# Antibody Fv variants against RNA polymerase subunit omega

Target, DNA-directed RNA polymerase subunit omega from Nitrospinota: MDEILVLEKKALDVVKSRYLLCILVAQRIHQLEKGAQPTIEVKEAEYDSPKSFYELSLREIIEGNMDLEQISA

Starting Fv: VH: EVQLVQSGAEVKKPGASVKVSCKASGYIFFVNQIHWVRQAPGQGLEWIGGIAPATGKTFYRRKFQGRVTMTADTSTSTVYMELSSLRSEDTAVYYCARLAGLGTVLGFWGQGTLVTVSS VL: DVQVTQSPSSLSASVGDRVTITCRSSESITSSNGGNFLSWYLHKPGKAPQLLIFEISNRASGVPDRFSGSGSGTDFTLTISSLQPEDFATYYCQQRRGNRFTFGQGTKVEIK

This is the structural model for those sequences.
């Protein structure tokens, strides 16, 4: 099974809305592209592109690390 | 308007258990971890553990492993912390707190629940 | 587990003084690895703790600019440039490592 598809399902289970999940992921990818620090421990070289930021965003959501009210800090 | 409202003060005898509730509102309950921190009289803040409500996954400080249980009820947007085998040194104010700042800090806190353990 | 030690345990100061509190972690904090963060909190009796500084040096919303954070590696500093009457409280540094949090023992700032 594609690991990214498993992550997507888990993240959807957390958020309970595909629409909201899409918004969160898009916003988080944008922040990571601008240099925001990951909320989980990662190797920097693994998370340096839009595709890898997508996976990172899903992992952050699954861990319960997203703050909908504060996308900018 | 994130709010965390905790249950009222408790008085317990040594050896008993206590279950403190933390009702969340003003956000999507299952998106963010909730953690528990206590302060005993004359002592500093001490992290106890936390829970990710959507999955039920828990993280306990080793000191409390085996004595603490954290649960979440998504239908009432409430997290519970149960501490068993109480001792006098468990007398403290217990706080629940939600992650903030993209999950890096504890930014939203409940009002605190005093738990007193005395003979 | 990460150990976090604050210095001093308490201090007395007057309104207008510069106050410096230090925090030392048993593990180096690196910004490139993620999942490892240092923050500062203020706590007054009868009130919930209040976030002051996140990610070493960023002031939380509503925190006055007299509060600043700095540091790297294992050594971190909270500075209050000109102490105000409302700043008498206990201050805590906190490190998050993964899903685990560790507080320093606290620094009580008292009026002289």
């Amino acid at each position: 099974m594609d690991e990214i598809l498993v992550l997507e399902k888990k993240a959807l289970d957390v958020v309970k809305s595909r629409y909201l999940l899409c918004i969160l992921v898009a916003q988080r990818i944008h922040q990571l592209e601008k240099g925001a620090q990951p909320t989980i421990e990662v190797k920097e070289a693994e998370y340096d592109s839009p595709k890898s930021f997508y996976e990172l965003s899903l992992r952050e959501i699954i861990e319960g690390n997203m703050d909908l009210e504060q996308i900018s800090a | 308007e994130v709010q965390l409202v905790q249950s009222g003060a408790e008085v317990k005898k040594p050896g008993a258990s206590v279950k403190v509730s933390c009702k969340a509102s003003g956000y999507i309950f299952f998106v963010n971890q909730i953690h528990w921190v206590r302060q005993a009289p004359g002592q500093g803040l001490e992290w106890i553990g936390g829970i990710a409500p959507a999955t039920g996954k828990t993280f306990y400080r080793r000191k409390f492993q085996g004595r603490v249980t954290m649960t979440a009820d998504t239908s009432t947007s409430t997290v519970y912390m149960e501490l068993s085998s109480l001792r006098s040194e468990d007398t403290a104010v217990y706080y629940c707190a939600r992650l903030a700042g993209l999950g890096t800090v504890l930014g939203f806190w409940g009002q605190g629940t005093l738990v007193t353990v005395s003979s | 587990d990460v150990q976090v030690t604050q210095s001093p345990s308490s201090l007395s100061a007057s309104v207008g003084d510069r106050v410096t509190i230090t925090c030392r972690s048993s593990e180096s904090i690196t910004s490139s690895n993620g999942g490892n963060f240092l923050s500062w909190y203020l706590h007054k009796p009868g009130k919930a703790p209040q976030l002051l500084i996140f990610e070493i040096s960023n002031r939380a919303s509503g925190v006055p600019d007299r509060f600043s954070g700095s540091g790297s590696g294992t050594d971190f500093t909270l500075t209050i440039s000109s102490l105000q009457p409302e700043d008498f409280a206990t201050y805590y540094c906190q490190q998050r490592r993964g899903n685990r949090f560790t507080f320093g023992q606290g620094t009580k700032v008292e009026i002289k």

The site on the target included hydrophobic helical residues (Val14, Val15, Leu20, Leu24) and polar ones (Arg28, Gln31). It also took in the loop from Gln37 to Val42, a helix end at Ile62 and Glu63, and most of the tail from Gly64 to Ala73.

All structures were generated by a model, and effects on binding were predicted from them rather than measured. HC and LC mark the antibody's heavy and light chains, and residues are numbered sequentially along each chain. Each round made one change to the parent, the best design up to that point.

## 1. HC Leu102 to Thr

The first change put a small polar side chain in CDR-H3. The starting Fv could not be placed reliably on the target, so the leucine had no assignable partners. Predicted binding was essentially unchanged, and the parent was kept. The variant's placement was also uncertain, leaving no contacts to interpret.

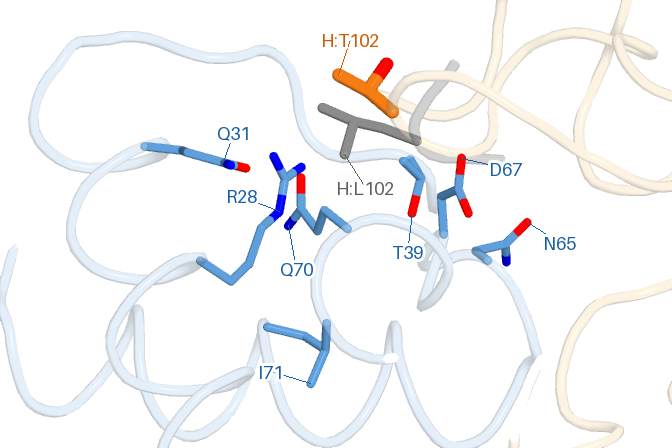
HC Leu102 (gray) to Thr (orange), with target residues in blue, including Arg28, Gln31 and Asp67. Here and below, any dashes link polar atoms that lie close in one sampled model; the text follows the consensus of the predictions, so the two can differ.

## 2. LC Phe37 to Arg

In CDR-L1, an aromatic ring with undetermined contacts gave way to a long, positively charged side chain. This reduced predicted binding, and phenylalanine stayed. No dependable model of the complex emerged to separate the loss of the ring from the addition of charge.

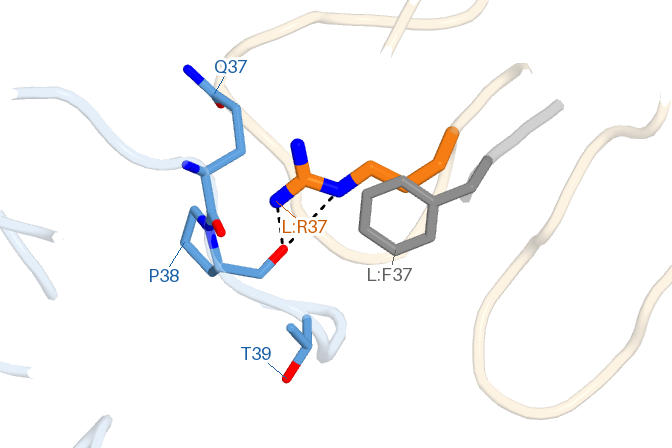
LC Phe37 to Arg, shown with target Gln37, Pro38 and Thr39.

## 3. LC Phe37 to Thr

The same phenylalanine was exchanged for a small, neutral, branched residue. Predicted binding fell, and the change was dropped. The binding mode remained unresolved, but losses with both a charged and a neutral replacement suggested that the ring itself was useful.

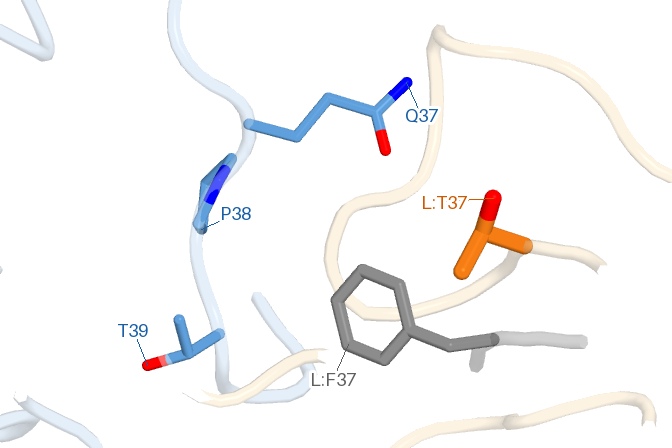
LC Phe37 to Thr, beside target Gln37, Pro38 and Thr39.

## 4. LC Asn99 to Thr

This round swapped an amide in CDR-L3, its partners unknown, for a hydroxyl on a branched side chain. The variant had lower predicted binding and was set aside. Threonine's shorter reach may have mattered, though the structure was too uncertain to tell.

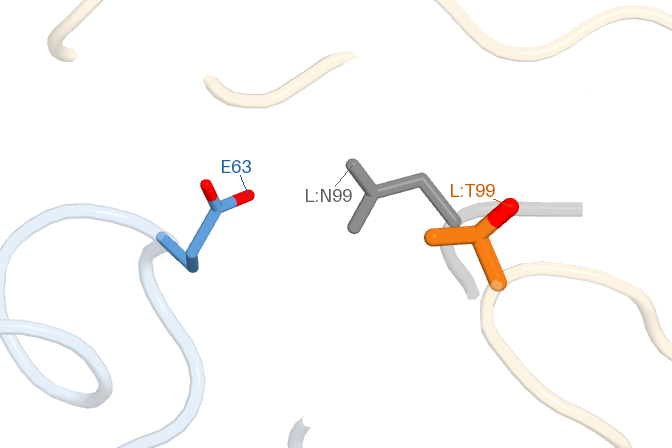
LC Asn99 to Thr, with target Glu63.

## 5. LC Asn99 to Asp

Aspartate at the same position preserved the shape of asparagine while adding a negative charge. Predicted binding was reduced, so asparagine remained. Contacts again could not be assigned, but shape alone appeared insufficient: the amide's neutrality or its ability to donate a hydrogen bond probably counted.

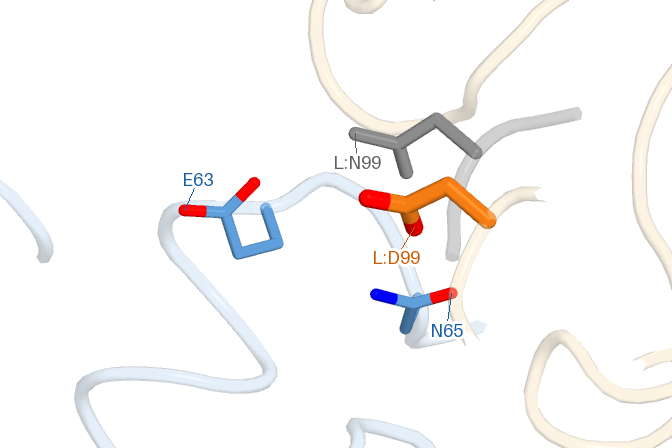
LC Asn99 to Asp, with target Glu63 and Asn65.

## 6. HC Gly101 to Ala

A methyl group was added to a CDR-H3 glycine whose contacts were undefined. Predicted binding stayed about level, and the starting Fv continued as parent. A small side chain seemed tolerable here, although there was no trustworthy geometry to show why.

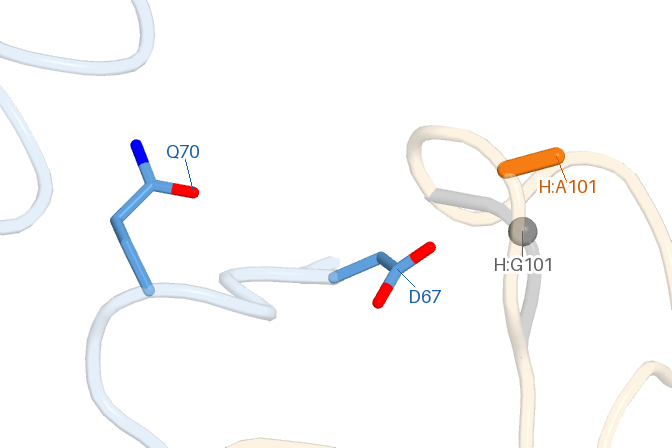
HC Gly101 to Ala, shown with target Asp67 and Gln70.

## 7. HC Val31 to Leu

This change lengthened a hydrophobic side chain in CDR-H1 by one carbon. What the valine touched was unknown. Predicted binding improved, and the variant became the parent.

The Fv could now be placed with confidence, with HC Leu31 lightly brushing target Val15, Leu24, Gly64, Asn65 and Met66. The extra reach plausibly suited this largely nonpolar patch where helices and tail met, though such faint contacts explained the gain only in part.

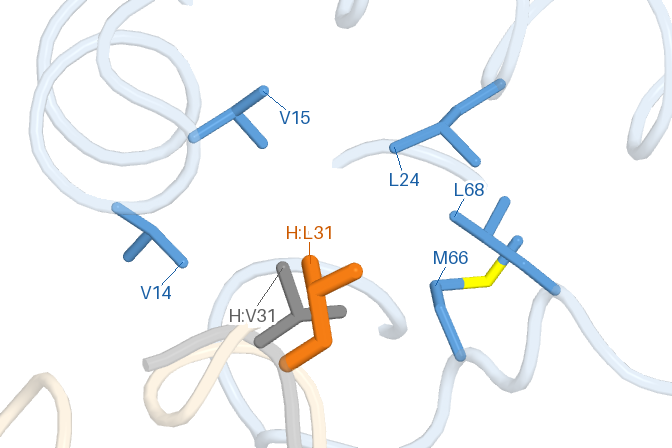
HC Val31 to Leu, among target Val14, Val15, Leu24, Met66 and Leu68.

## 8. LC Asn33 to Asp

In the parent, this CDR-L1 asparagine formed a backbone-to-backbone hydrogen bond with target Val42. Replacing it with aspartate made no appreciable difference to predicted binding, and the change was not carried forward. Aspartate formed the same bond, which relied on main-chain atoms and was presumably indifferent to the swap.

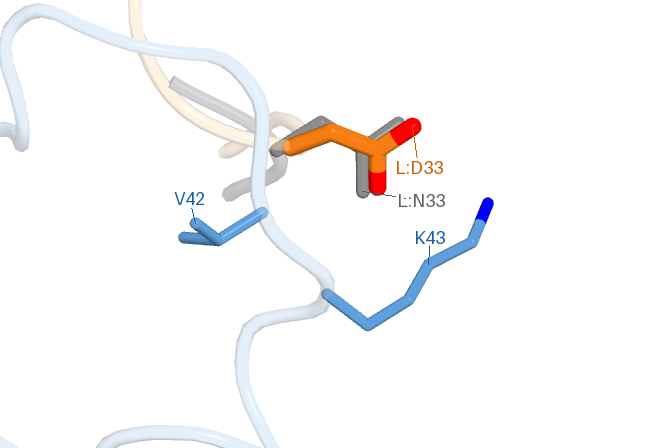
LC Asn33 to Asp, with target Val42 and Lys43.

## 9. LC Asn99 to His

An imidazole ring replaced the CDR-L3 amide, which in the current parent hydrogen-bonded to target Glu63. Predicted binding declined, and the parent stood.

The histidine variant had no reliable placement, but the parent's bond offered a reading of all three replacements. Glutamate needs a well-positioned donor: threonine was probably too short, histidine too bulky or wrongly angled, and aspartate both unable to donate and repelled by the like charge.

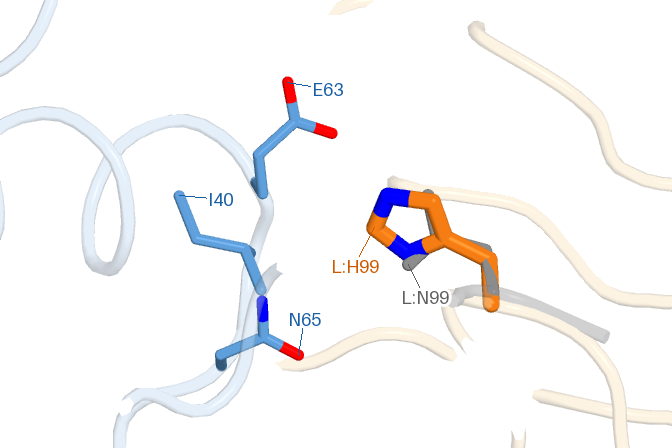
LC Asn99 to His, with target Ile40, Glu63 and Asn65.

## 10. LC Ser31 to Asn

A CDR-L1 serine that only grazed target Gln37 was enlarged to asparagine. The result was reduced predicted binding, and serine was retained. The Fv's position on the target became uncertain. So slight an original contact did not explain this, although a small residue might have helped the loop hold its shape.

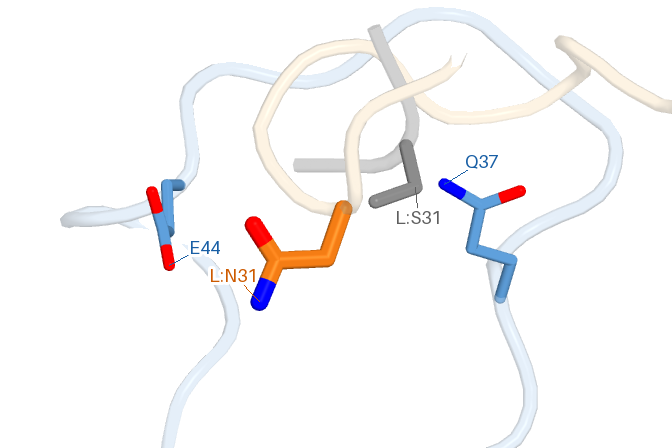
LC Ser31 to Asn, shown with target Gln37 and Glu44.

## 11. HC Leu102 to Asn

This CDR-H3 leucine, which rested against target Gln31, was exchanged for an amide of similar size. Predicted binding improved greatly, giving a new parent.

The asparagine hydrogen-bonded to target Gln31 and the backbone of Asp67 while lying against Met66. Elsewhere, HC Leu31 settled onto target Leu24, and LC Asn36 lost a backbone hydrogen bond to target Gln37. The likely advantage was that an amide could satisfy polar groups that leucine merely covered. Threonine had not helped in round 1, suggesting that reach and geometry mattered as well as polarity, though that test used a different parent.

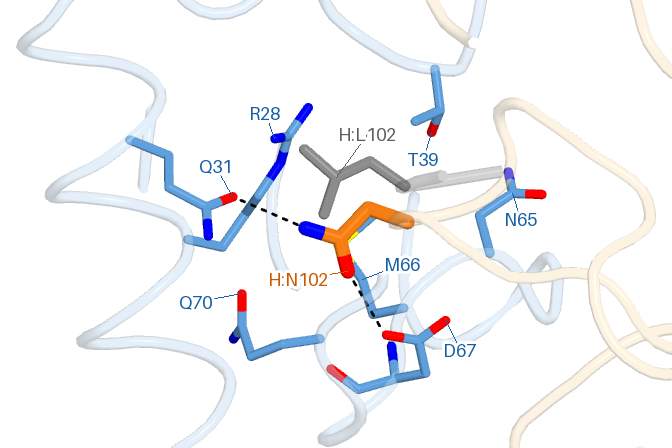
HC Leu102 to Asn, among target residues including Gln31, Met66 and Asp67.

## 12. LC Ser61 to Ile

A branched hydrophobic residue replaced a CDR-L2 serine whose backbone hydrogen-bonded to that of target Ile71. The change improved predicted binding and was carried forward.

Isoleucine kept the bond and added packing along target Gln70, Ile71 and Ser72. HC Ala100 also met target Ile71, and LC Arg59 gained a main-chain hydrogen bond with target Ala73. HC Leu31 shifted from target Leu24 to Val15. The larger nonpolar surface probably helped seat the end of the tail against both chains.

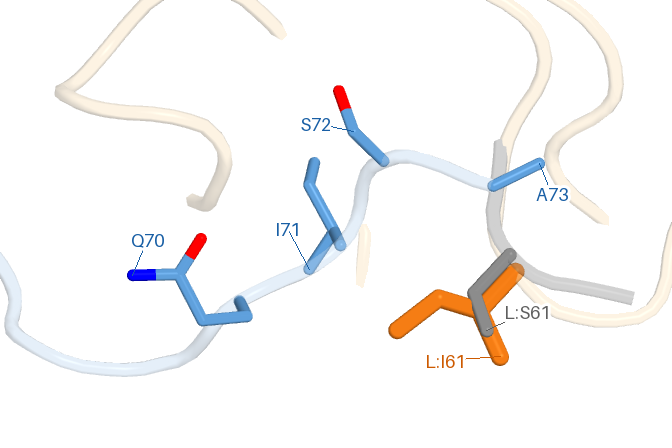
LC Ser61 to Ile, alongside target Gln70, Ile71, Ser72 and Ala73.

## 13. HC Gly101 to Arg

The backbone of this CDR-H3 glycine hydrogen-bonded to target Asp67, and the change introduced a long, positive side chain there. Predicted binding was weaker, so glycine stayed.

The backbone bond survived, but no salt bridge formed. HC Ala100 lost its packing with target Ile71, and LC Phe54 came away from target Ile71 and Ser72. Since alanine had been tolerated in the starting Fv, arginine's bulk or charge probably disturbed the tail, without glycine being strictly required.

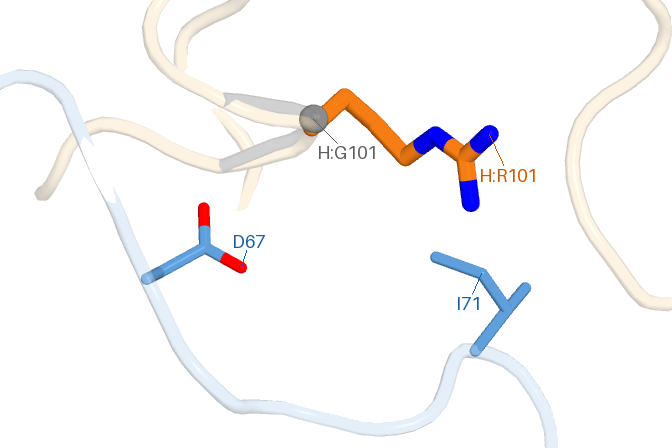
HC Gly101 to Arg, with target Asp67 and Ile71.

## 14. LC Gly35 to Asp

An acidic side chain was added to a CDR-L1 glycine that shared a main-chain hydrogen bond with target Pro38. This lowered predicted binding, and the parent was retained.

Aspartate preserved the bond and pressed against target Ile40 and Glu41, bringing its negative charge close to that of Glu41. HC Leu31 also lost its packing with target Val15. Repulsion between the carboxylates likely outweighed the added contact.

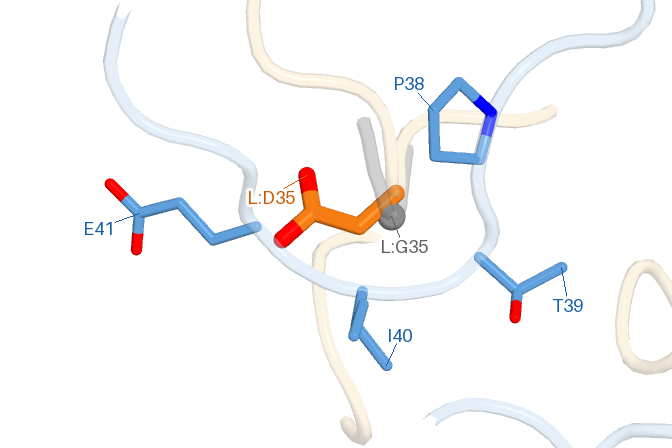
LC Gly35 to Asp, beside target Pro38, Thr39, Ile40 and Glu41.

## 15. HC Arg98 to Ile

At the base of CDR-H3, an arginine that formed a salt bridge with target Glu69 was replaced by a nonpolar residue. Predicted binding was sharply reduced, and the change was discarded.

Isoleucine lay against target Leu68, as HC Tyr27 now did. HC Leu31 left target Val15 for packing and a main-chain hydrogen bond with Met66. Along with the salt bridge, contacts were lost between HC Val2 and target Glu69, and between HC Phe30 and target Lys16. The charge pair appeared to anchor the tail in a way that the new contacts could not replace.

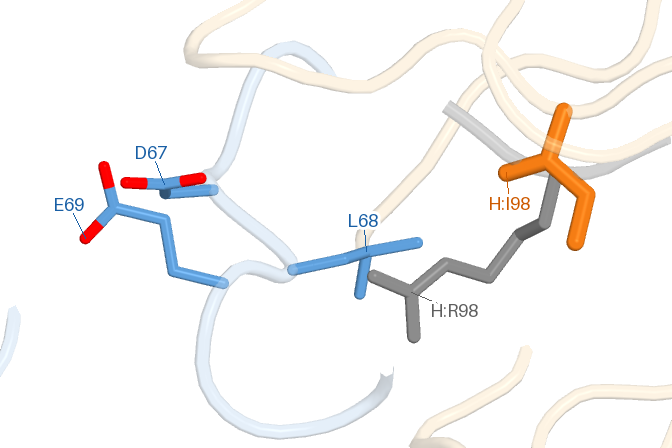
HC Arg98 to Ile, with target Asp67, Leu68 and Glu69.

## The best design and what the target favored

The top-ranked Fv combined HC Val31 to Leu, HC Leu102 to Asn and LC Ser61 to Ile. Its interface was confidently modelled, and its predicted binding was greatly improved over the start.

Final Fv: VH: EVQLVQSGAEVKKPGASVKVSCKASGYIFFLNQIHWVRQAPGQGLEWIGGIAPATGKTFYRRKFQGRVTMTADTSTSTVYMELSSLRSEDTAVYYCARLAGNGTVLGFWGQGTLVTVSS VL: DVQVTQSPSSLSASVGDRVTITCRSSESITSSNGGNFLSWYLHKPGKAPQLLIFEISNRAIGVPDRFSGSGSGTDFTLTISSLQPEDFATYYCQQRRGNRFTFGQGTKVEIK

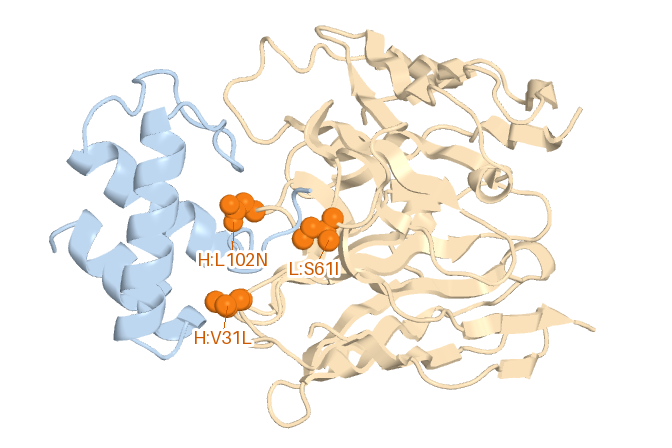
The final complex, with the target in pale blue, the Fv in pale orange and side chains that differ from the start as orange spheres.

The predictions favored a binder that held the target's tail with matched polar groups and flanked them with hydrophobic packing. The polar core called for a positive charge at HC 98 facing target Glu69, an amide at HC 102 linking target Gln31 to the Asp67 backbone, and an amide at LC 99 for target Glu63.

On the flanks, the models preferred leucine at HC 31 near target Val15 and isoleucine at LC 61 along target Gln70 to Ser72. They also preferred phenylalanine at LC 37, whose ring lay against target Gln37 and Thr39 in the final complex.

Small residues were favored at HC 101, LC 31 and LC 35. The predictions argued against enlarging these much, placing acidic side chains beside target Glu41 or Glu63, or trading the salt bridge to target Glu69 for nonpolar contact.